Researcher: What is the target, and where would a binder sit on it?

Modeller: The target is TsaE, a bacterial protein needed to make the tRNA modification threonylcarbamoyladenosine. The site consists of a beta strand, the loops around it and a neighbouring helical stretch.

Researcher: The target sequence is: MSLYHSTSPEQTRALGEAVGRLADAGDLIALTGEIGAGKTLFVGGLARGLGVDPATYVSSPTFTIMHRYGGRLPLYHIDLYRIETPEAFASLGLDEYLAGDGVAAIEWAEHGWGCLPKEMLTFRLRYTGSDTRTIEIVPEGDRYMRLVQALTRDLLV

The starting design, a 67-residue minibinder, is: PDGEEVFIRFRGEIVLIADLSLKDLFELERMYLRRLGSEIRKGSPEENVEAARPVVEHVRYHIRLKQ

Co-folded model of the target and the binder:
């Protein structure tokens, strides 16, 4: 599957949830798209799929940079919107969280300025209507190709 | 909010806000209040002013927890 058509916030959240159920420690999920495209909504789904307490509100870390949630694995929700240079990115010290014990979900991953790991699973969210999106799914690396195969199988059921 | 752990940029690095000492939390509070005051004096758009407010609120919450 290379494209997912979402016709509602619920469908965008459901995609994230399916990914969260399949995620392993060390997984890096990149999210790109315009403001309001549904990146944080997707991460809310991802948290649910990882078993984060449903009462937990997943908020955008645009101004704080990173929030951590406890589930089956730690979820590191990162937003790089305000990170404007490679030097600013390097100073954050994110390496231990990206290669570590949990799942990293990065909004505005293009602001990693080429410093992010090469292998990742990217979701490109594009607005196509008020509640509709096209979500392109781009696996880079064998792990993420297998994840997408499993994801496709889960979504057909 | 419950179950959400906030990491904040302090001295160029990301640190868990709950791990900061009371002294460091007061330093953060001063830094963000100064930024907020500067944005207001410059006549910055309300959205820029509102961007700093949640950060100050998080810092103050953790100051209260440690007092």
């Amino acid at each position: 599957m290379s494209l997912y058509h979402s016709t509602s916030p619920e469908q965008t959240r459901a995609l994230g949830e399916a990914v969260g159920r399949l995620a392993d420690a060390g997984d890096l999920i990149a999210l790109t798209g315009e403001i309001g495209a549904g990146k944080t909504l997707f991460v809310g789904g991802l948290a649910r799929g990882l078993g984060v307490d449903p009462a937990t509100y997943v908020s955008s870390p645009t101004f704080t940079i990173m929030h951590r949630y406890g589930g089956r694995l730690p979820l590191y929700h990162i937003d790089l919107y305000r990170i404007e240079t490679p030097e600013a990115f390097a100073s954050l010290g994110l390496d231990e969280y990206l290669a570590g014990d949990g799942v990293a979900a990065i909004e505005w991953a293009e602001h990693g300025w080429g410093c992010l790991p090469k292998e990742m699973l990217t979701f490109r969210l594009r607005y196509t209507g008020s509640d509709t999106r096209t979500i392109e799914i781009v696996p880079e690396g064998d792990r993420y190709m297998r994840l997408v195969q499993a994801l496709t199988r889960d979504l057909l059921v | 909010p419950d179950g959400e752990e906030v990491f904040i940029r302090f001295r160029g690095e990301i640190v868990l806000i709950a791990d900061l000492s009371l002294k460091d939390l007061f330093e953060l509070e001063r830094m963000y209040l100064r930024r907020l005051g500067s944005e207001i004096r410059k006549g910055s758009p309300e959205e820029n002013v509102e961007a700093a407010r949640p950060v100050v609120e998080h810092v103050r919450y953790h100051i209260r927890l440690k007092q």

What are the comparisons between mutants based on?

Modeller: Structures and outcomes are all computed rather than measured, with each substitution's effect inferred from how a prediction rates the interface. Every mutant is compared with its parent, the best design up to that point.

Researcher: What happens with F to V at position 7, in the binder's first strand?

Modeller: The starting design has no reliable placement on the target, so F7 has no contacts to describe. The substitution is expected to hurt. The mutant cannot be placed reliably either, which leaves the result without a structural explanation.

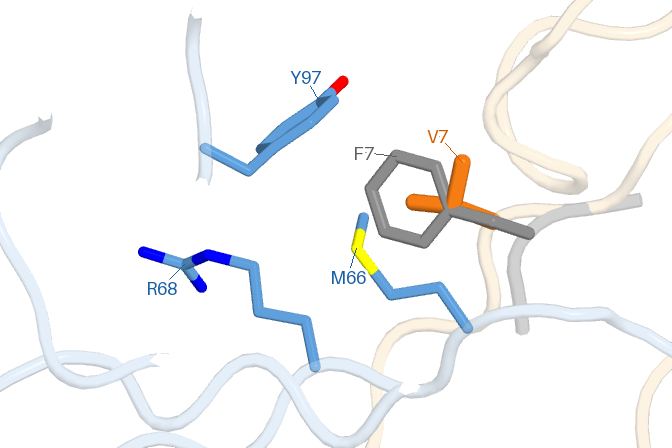
F to V at binder position 7, with the old side chain in gray, the new one in orange and target residues M66, R68 and Y97 in blue. Each close-up shows one of several predicted models, with close polar atoms joined by dashes; the text goes by what most predictions agree on, which may be fewer bonds.

Researcher: And N to H at position 48, in the second helix?

Modeller: The contacts of N48 are unknown for the same reason. Predicted affinity rises, and this mutant becomes the parent. The binder now takes a defined position, with H48 resting against the target's Y81. The flat histidine ring may suit that aromatic neighbour better than a small amide does.

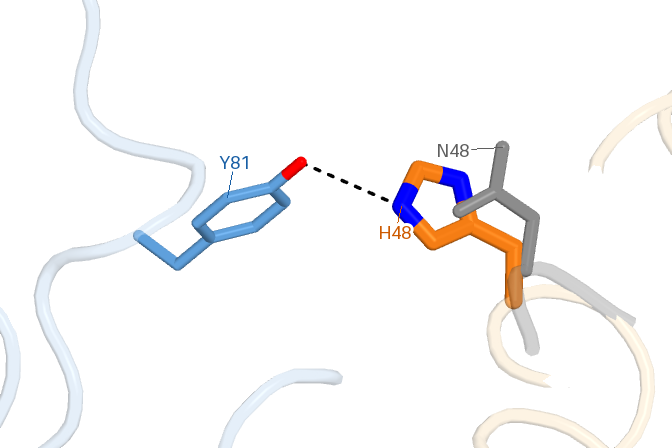
N to H at binder position 48, with target Y81 and the old binder superimposed on the new pose.

Researcher: Further along that helix, what about V to I at position 55?

Modeller: V55 lies against the target's T64. The substitution is predicted to be neutral, so the parent keeps valine. Isoleucine touches the target's F63 as well as T64, suggesting that an extra methyl group fits here but adds little.

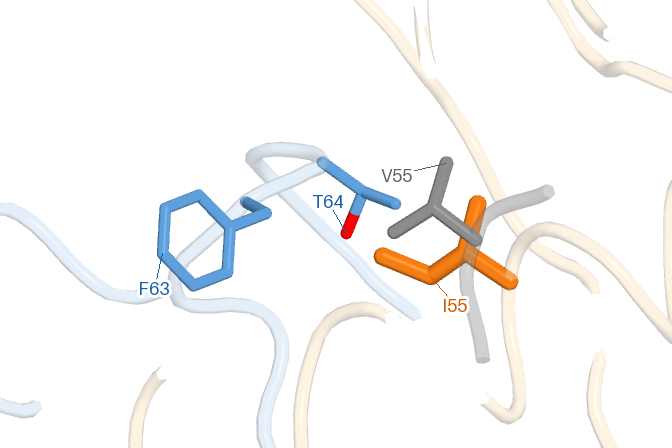
V to I at binder position 55, with target F63 and T64.

Researcher: How does V to W at position 6, in the first strand, compare?

Modeller: V6 contacts the target's T64 and H67. Predicted affinity is essentially unchanged, and valine stays. Tryptophan keeps H67 but leaves T64. Elsewhere, binder E4 loses its hydrogen bonds to target S59 and H67, while binder H48 gains contact with target I35. The gains and losses may roughly cancel.

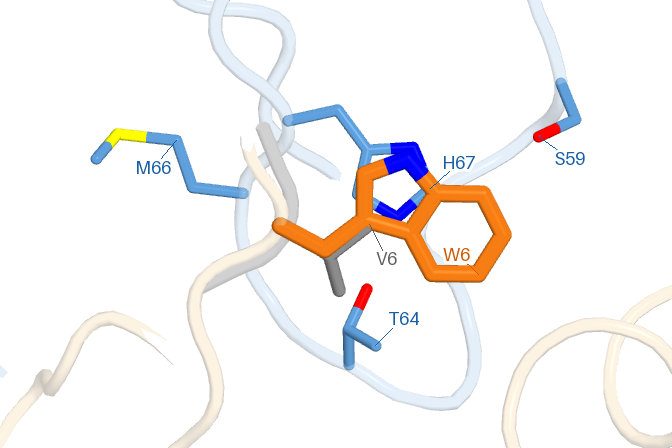
V to W at binder position 6, with target S59, T64, M66 and H67.

Researcher: Next door, what does F to W at position 7 do?

Modeller: In this parent, F7 pairs its backbone with the target's M66 through a hydrogen bond and rests on M66 and R68. Tryptophan is predicted to be deleterious and is not kept. The binder's placement becomes uncertain, perhaps because the larger ring system cannot fit without disturbing the strand pairing.

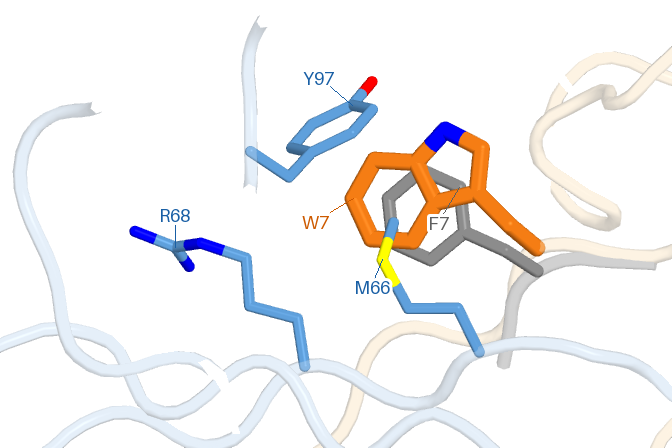
F to W at binder position 7, with target M66, R68 and Y97.

Researcher: In the second strand, what about I to Y at position 14?

Modeller: I14 nestles against the target's I65, L92 and L94. Predicted affinity falls with tyrosine, so the parent stands. There is no dependable arrangement to inspect, but a broad, rigid ring may be the wrong shape for the space between the target's strand and helical stretch.

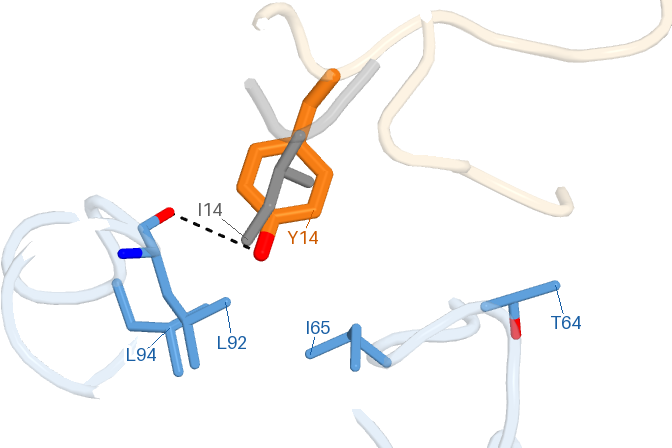
I to Y at binder position 14, with target T64, I65, L92 and L94.

Researcher: And I to E at position 14?

Modeller: This replaces the same isoleucine, against target I65, L92 and L94. It is expected to hurt badly and is set aside. The mutant has no well-defined position on the target. A plausible reason is that a carboxylate would give up water here without finding a positive partner.

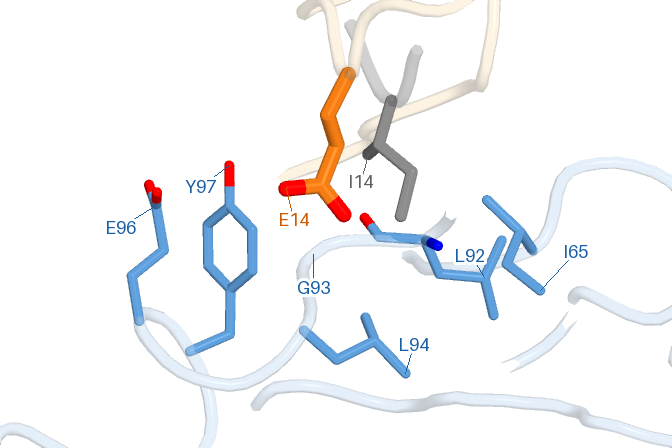
I to E at binder position 14, overlaid on the parent's pose, with target I65, L92, G93, L94, E96 and Y97.

Researcher: What comes of E to Y at position 5, in the first strand?

Modeller: E5 lies along the target's R68, sharing a backbone hydrogen bond and a salt bridge with it. The prediction is that tyrosine is deleterious, so glutamate remains. The docking is no longer clear. Losing the charge pair is the likely cost, since tyrosine could in principle still make the backbone bond.

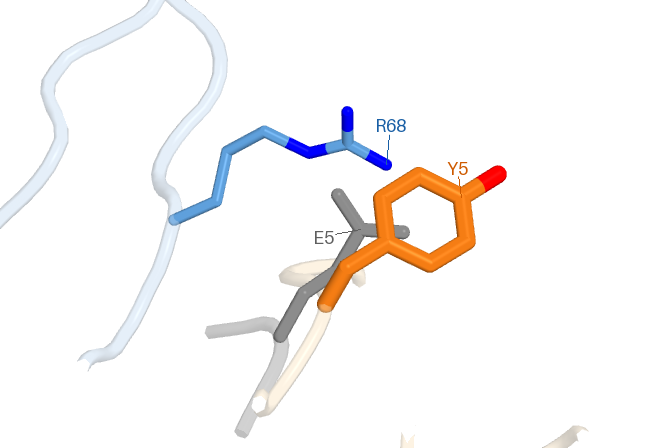
E to Y at binder position 5, with target R68.

Researcher: On the same strand, what about I to V at position 8?

Modeller: I8 sits against the target's T64. Predicted affinity rises sharply, and V8 joins H48 in the new parent. Valine still touches T64, and binder H48 now reaches target I35. That contact also appears in the neutral mutants, so it hardly explains the size of the gain. Possibly the smaller side chain lets the strand settle more comfortably.

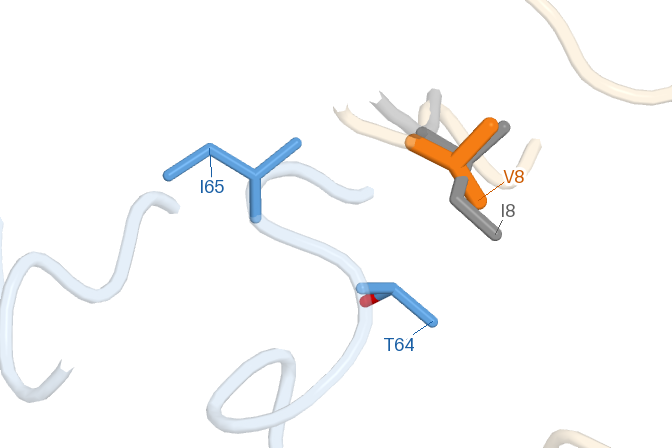
I to V at binder position 8, with target T64 and I65.

Researcher: With that parent, how does F to Y at position 7 fare?

Modeller: F7 still has its backbone bond to target M66 and its packing against M66 and R68. Adding the hydroxyl is expected to hurt, and phenylalanine stays. Y7 retains the M66 interactions but loses R68, and binder E4 loses its hydrogen bond to the backbone of target S59. The hydroxyl may shift the ring and the strand with it.

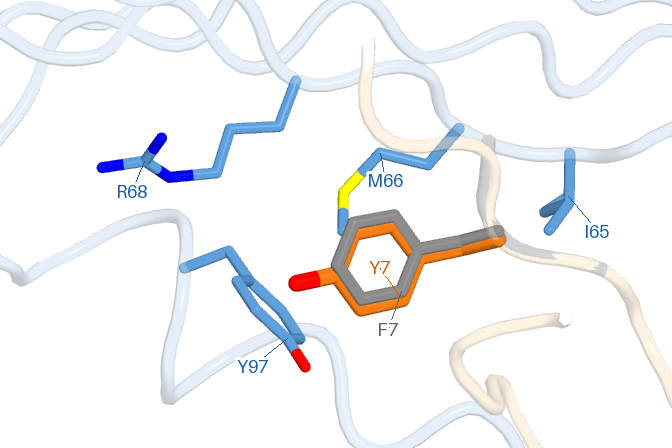
F to Y at binder position 7, with target I65, M66, R68 and Y97.

Researcher: What does I to E at position 14 do now that the binder carries V8?

Modeller: I14 still meets target I65, L92 and L94. Glutamate is again predicted to be strongly deleterious, and the parent is unchanged. Once more the binder cannot be positioned with any certainty. The same result in both backgrounds suggests a local mismatch with the acidic side chain.

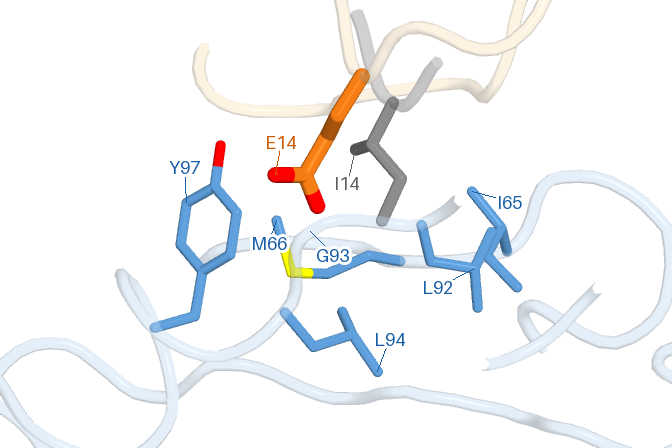
I to E at binder position 14, overlaid on the parent's pose, with target I65, M66, L92, G93, L94 and Y97.

Researcher: And F to I at position 7?

Modeller: That removes the ring lying across target M66 and R68. Predicted affinity falls steeply, so F7 is retained. No trustworthy complex emerges. Since valine, tryptophan and tyrosine also trail their parents, the position seems to need the size and flat, nonpolar shape of phenylalanine, beyond simple hydrophobicity.

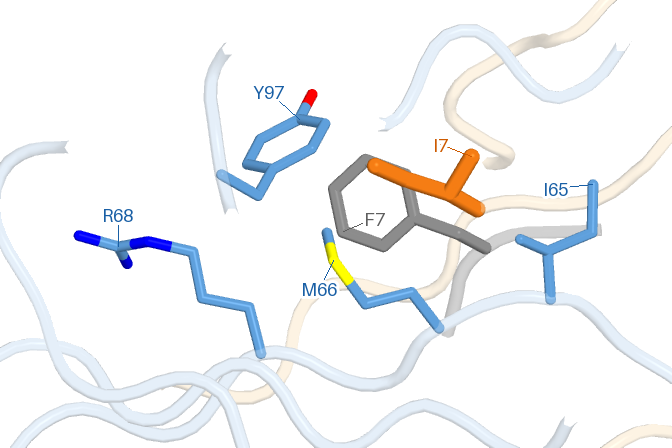
F to I at binder position 7, with target I65, M66, R68 and Y97.

Researcher: In the loop between the binder's strands, what about G to P at position 12?

Modeller: G12 only grazes the target's S91 and L92. Proline is expected to hurt a great deal and is not carried forward. It does rest against S91. Binder F7 also gains contact with target Y97, and binder I14 gains contact with target M66 and a backbone hydrogen bond to L92. These additions do not explain the loss. The turn may need backbone angles that glycine can adopt and proline cannot.

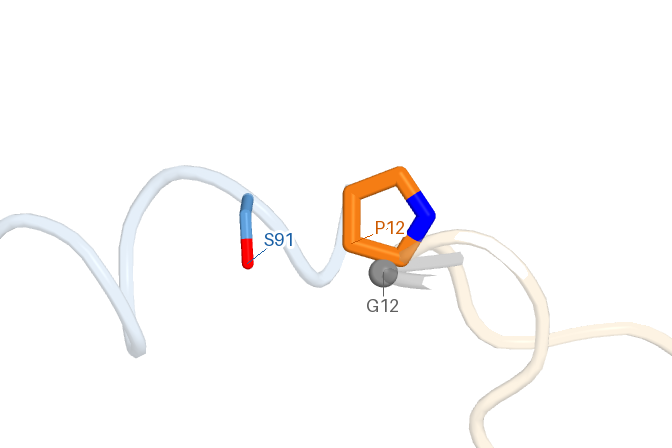
G to P at binder position 12, with target S91.

Researcher: Back in the second helix, what is the effect of V to M at position 55?

Modeller: In the current parent, V55 touches both F63 and T64 of the target. There is a large fall in predicted affinity, and valine stays. The mutant's contacts are too uncertain to read. Given that isoleucine is tolerated, the space may accept compact, branched side chains but not the longer reach of methionine.

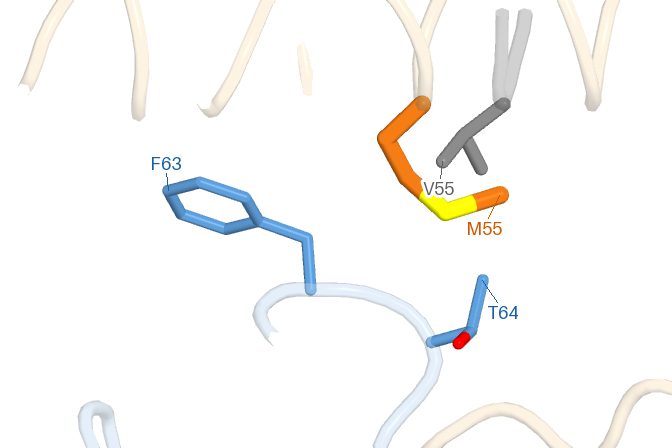
V to M at binder position 55, with target F63 and T64.

Researcher: What about I to K at position 14?

Modeller: The isoleucine being replaced contacts target I65, L92 and L94. Lysine is predicted to be strongly beneficial, and this mutant becomes the parent. K14 keeps the I65 contact and forms hydrogen bonds to the target's Y97 and the backbone of G93. Its slender, flexible chain probably preserves some nonpolar packing while delivering an amino group to those acceptors. Glutamate cannot donate such bonds, and tyrosine may be too rigid to reach them.

The interface also adjusts elsewhere. Binder F7 gains a backbone hydrogen bond with target I65, binder R9 shifts its packing from target L92 to I65, and binder P54 meets target Y57. The salt bridge between binder E39 and target R82 is lost.

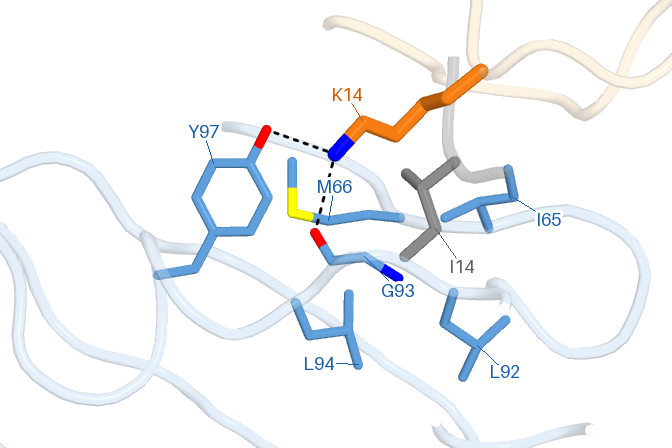
I to K at binder position 14, with target I65, M66, L92, G93, L94 and Y97.

Researcher: How does A to L at position 51, in the second helix, turn out?

Modeller: A51 sits against the target's F63. Leucine is expected to hurt severely, so alanine is kept. L51 touches target T62 as well as F63, but binder P45 comes away from target I35, and binder P54 from target Y57 and S59. The larger side chain probably acts as a wedge, lifting the helix off its other supports.

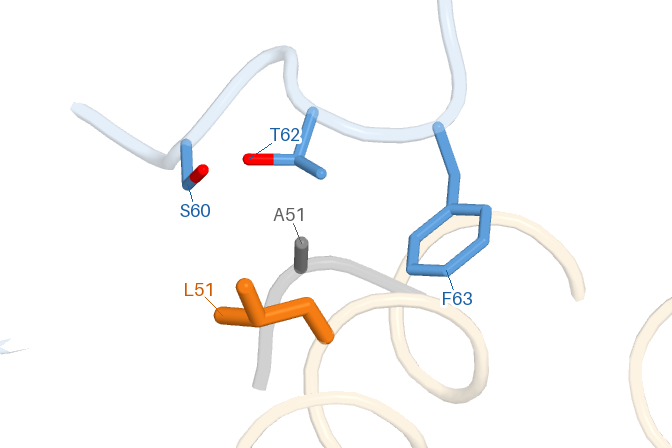
A to L at binder position 51, with target S60, T62 and F63.

Researcher: And E to V at position 4, in the loop before the first strand?

Modeller: E4 forms hydrogen bonds to the target's S59, including its backbone, and to H67 and Y69, and it also leans on Y69. Predicted affinity rises, and valine is carried forward. V4 gives up those hydrogen bonds and packs against the rings of H67 and Y69. Glutamate's bonds may scarcely repay the cost of taking its charge out of water, whereas valine covers the rings without that penalty.

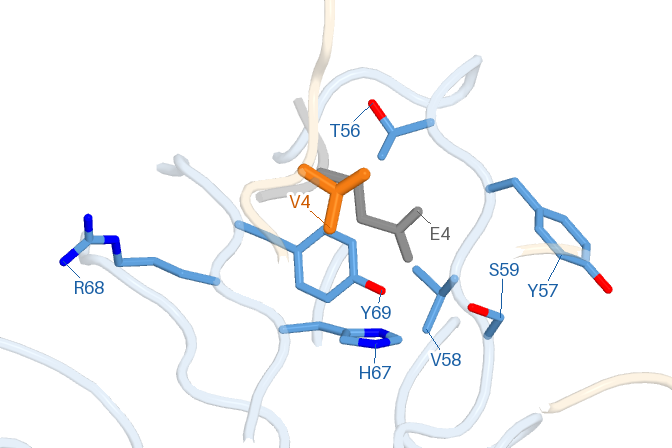
E to V at binder position 4, with target T56, Y57, V58, S59, H67, R68 and Y69.

Researcher: Which design ranks highest overall?

Modeller: That last mutant does. It combines E to V at position 4, I to V at position 8, I to K at position 14 and N to H at position 48. Its predicted affinity is far above that of the start, and its interface is modelled with confidence.

Its sequence is: PDGVEVFVRFRGEKVLIADLSLKDLFELERMYLRRLGSEIRKGSPEEHVEAARPVVEHVRYHIRLKQ

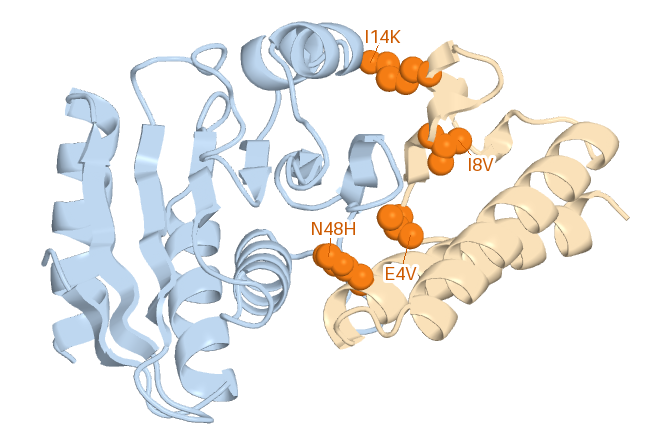
The whole final complex, with the target in pale blue, the binder in pale orange and the side chains that differ from the start as orange spheres.

Researcher: So what does this target want from a binder?

Modeller: The predictions favor a binder strand that pairs with the target's backbone at I65, M66 and R68. Along it, they favor glutamate at position 5 to meet the charge of target R68, and phenylalanine at 7 to cover M66 and R68. Compact valines suit position 4, against target H67 and Y69, and position 8, against T64. Position 6 accepts either valine or tryptophan. At position 14, the preference is for lysine, a flexible hydrogen bond donor that reaches past target I65 to G93 and Y97.

The binder's helices surround target F63 with Y32, R35, E39, H48, A51 and A52, although only positions 48 and 51 among these are varied. Here the predictions favor histidine at 48 beside target Y81, a small residue at 51, and valine or isoleucine at nearby 55.

They argue against replacing binder F7, giving up the salt bridge at 5, putting glutamate or tyrosine at 14, placing proline at 12, or using leucine at 51 or methionine at 55. Extra contacts alone are a poor guide to predicted affinity, which seems to depend more on each side chain fitting its place while the strand and helices stay seated.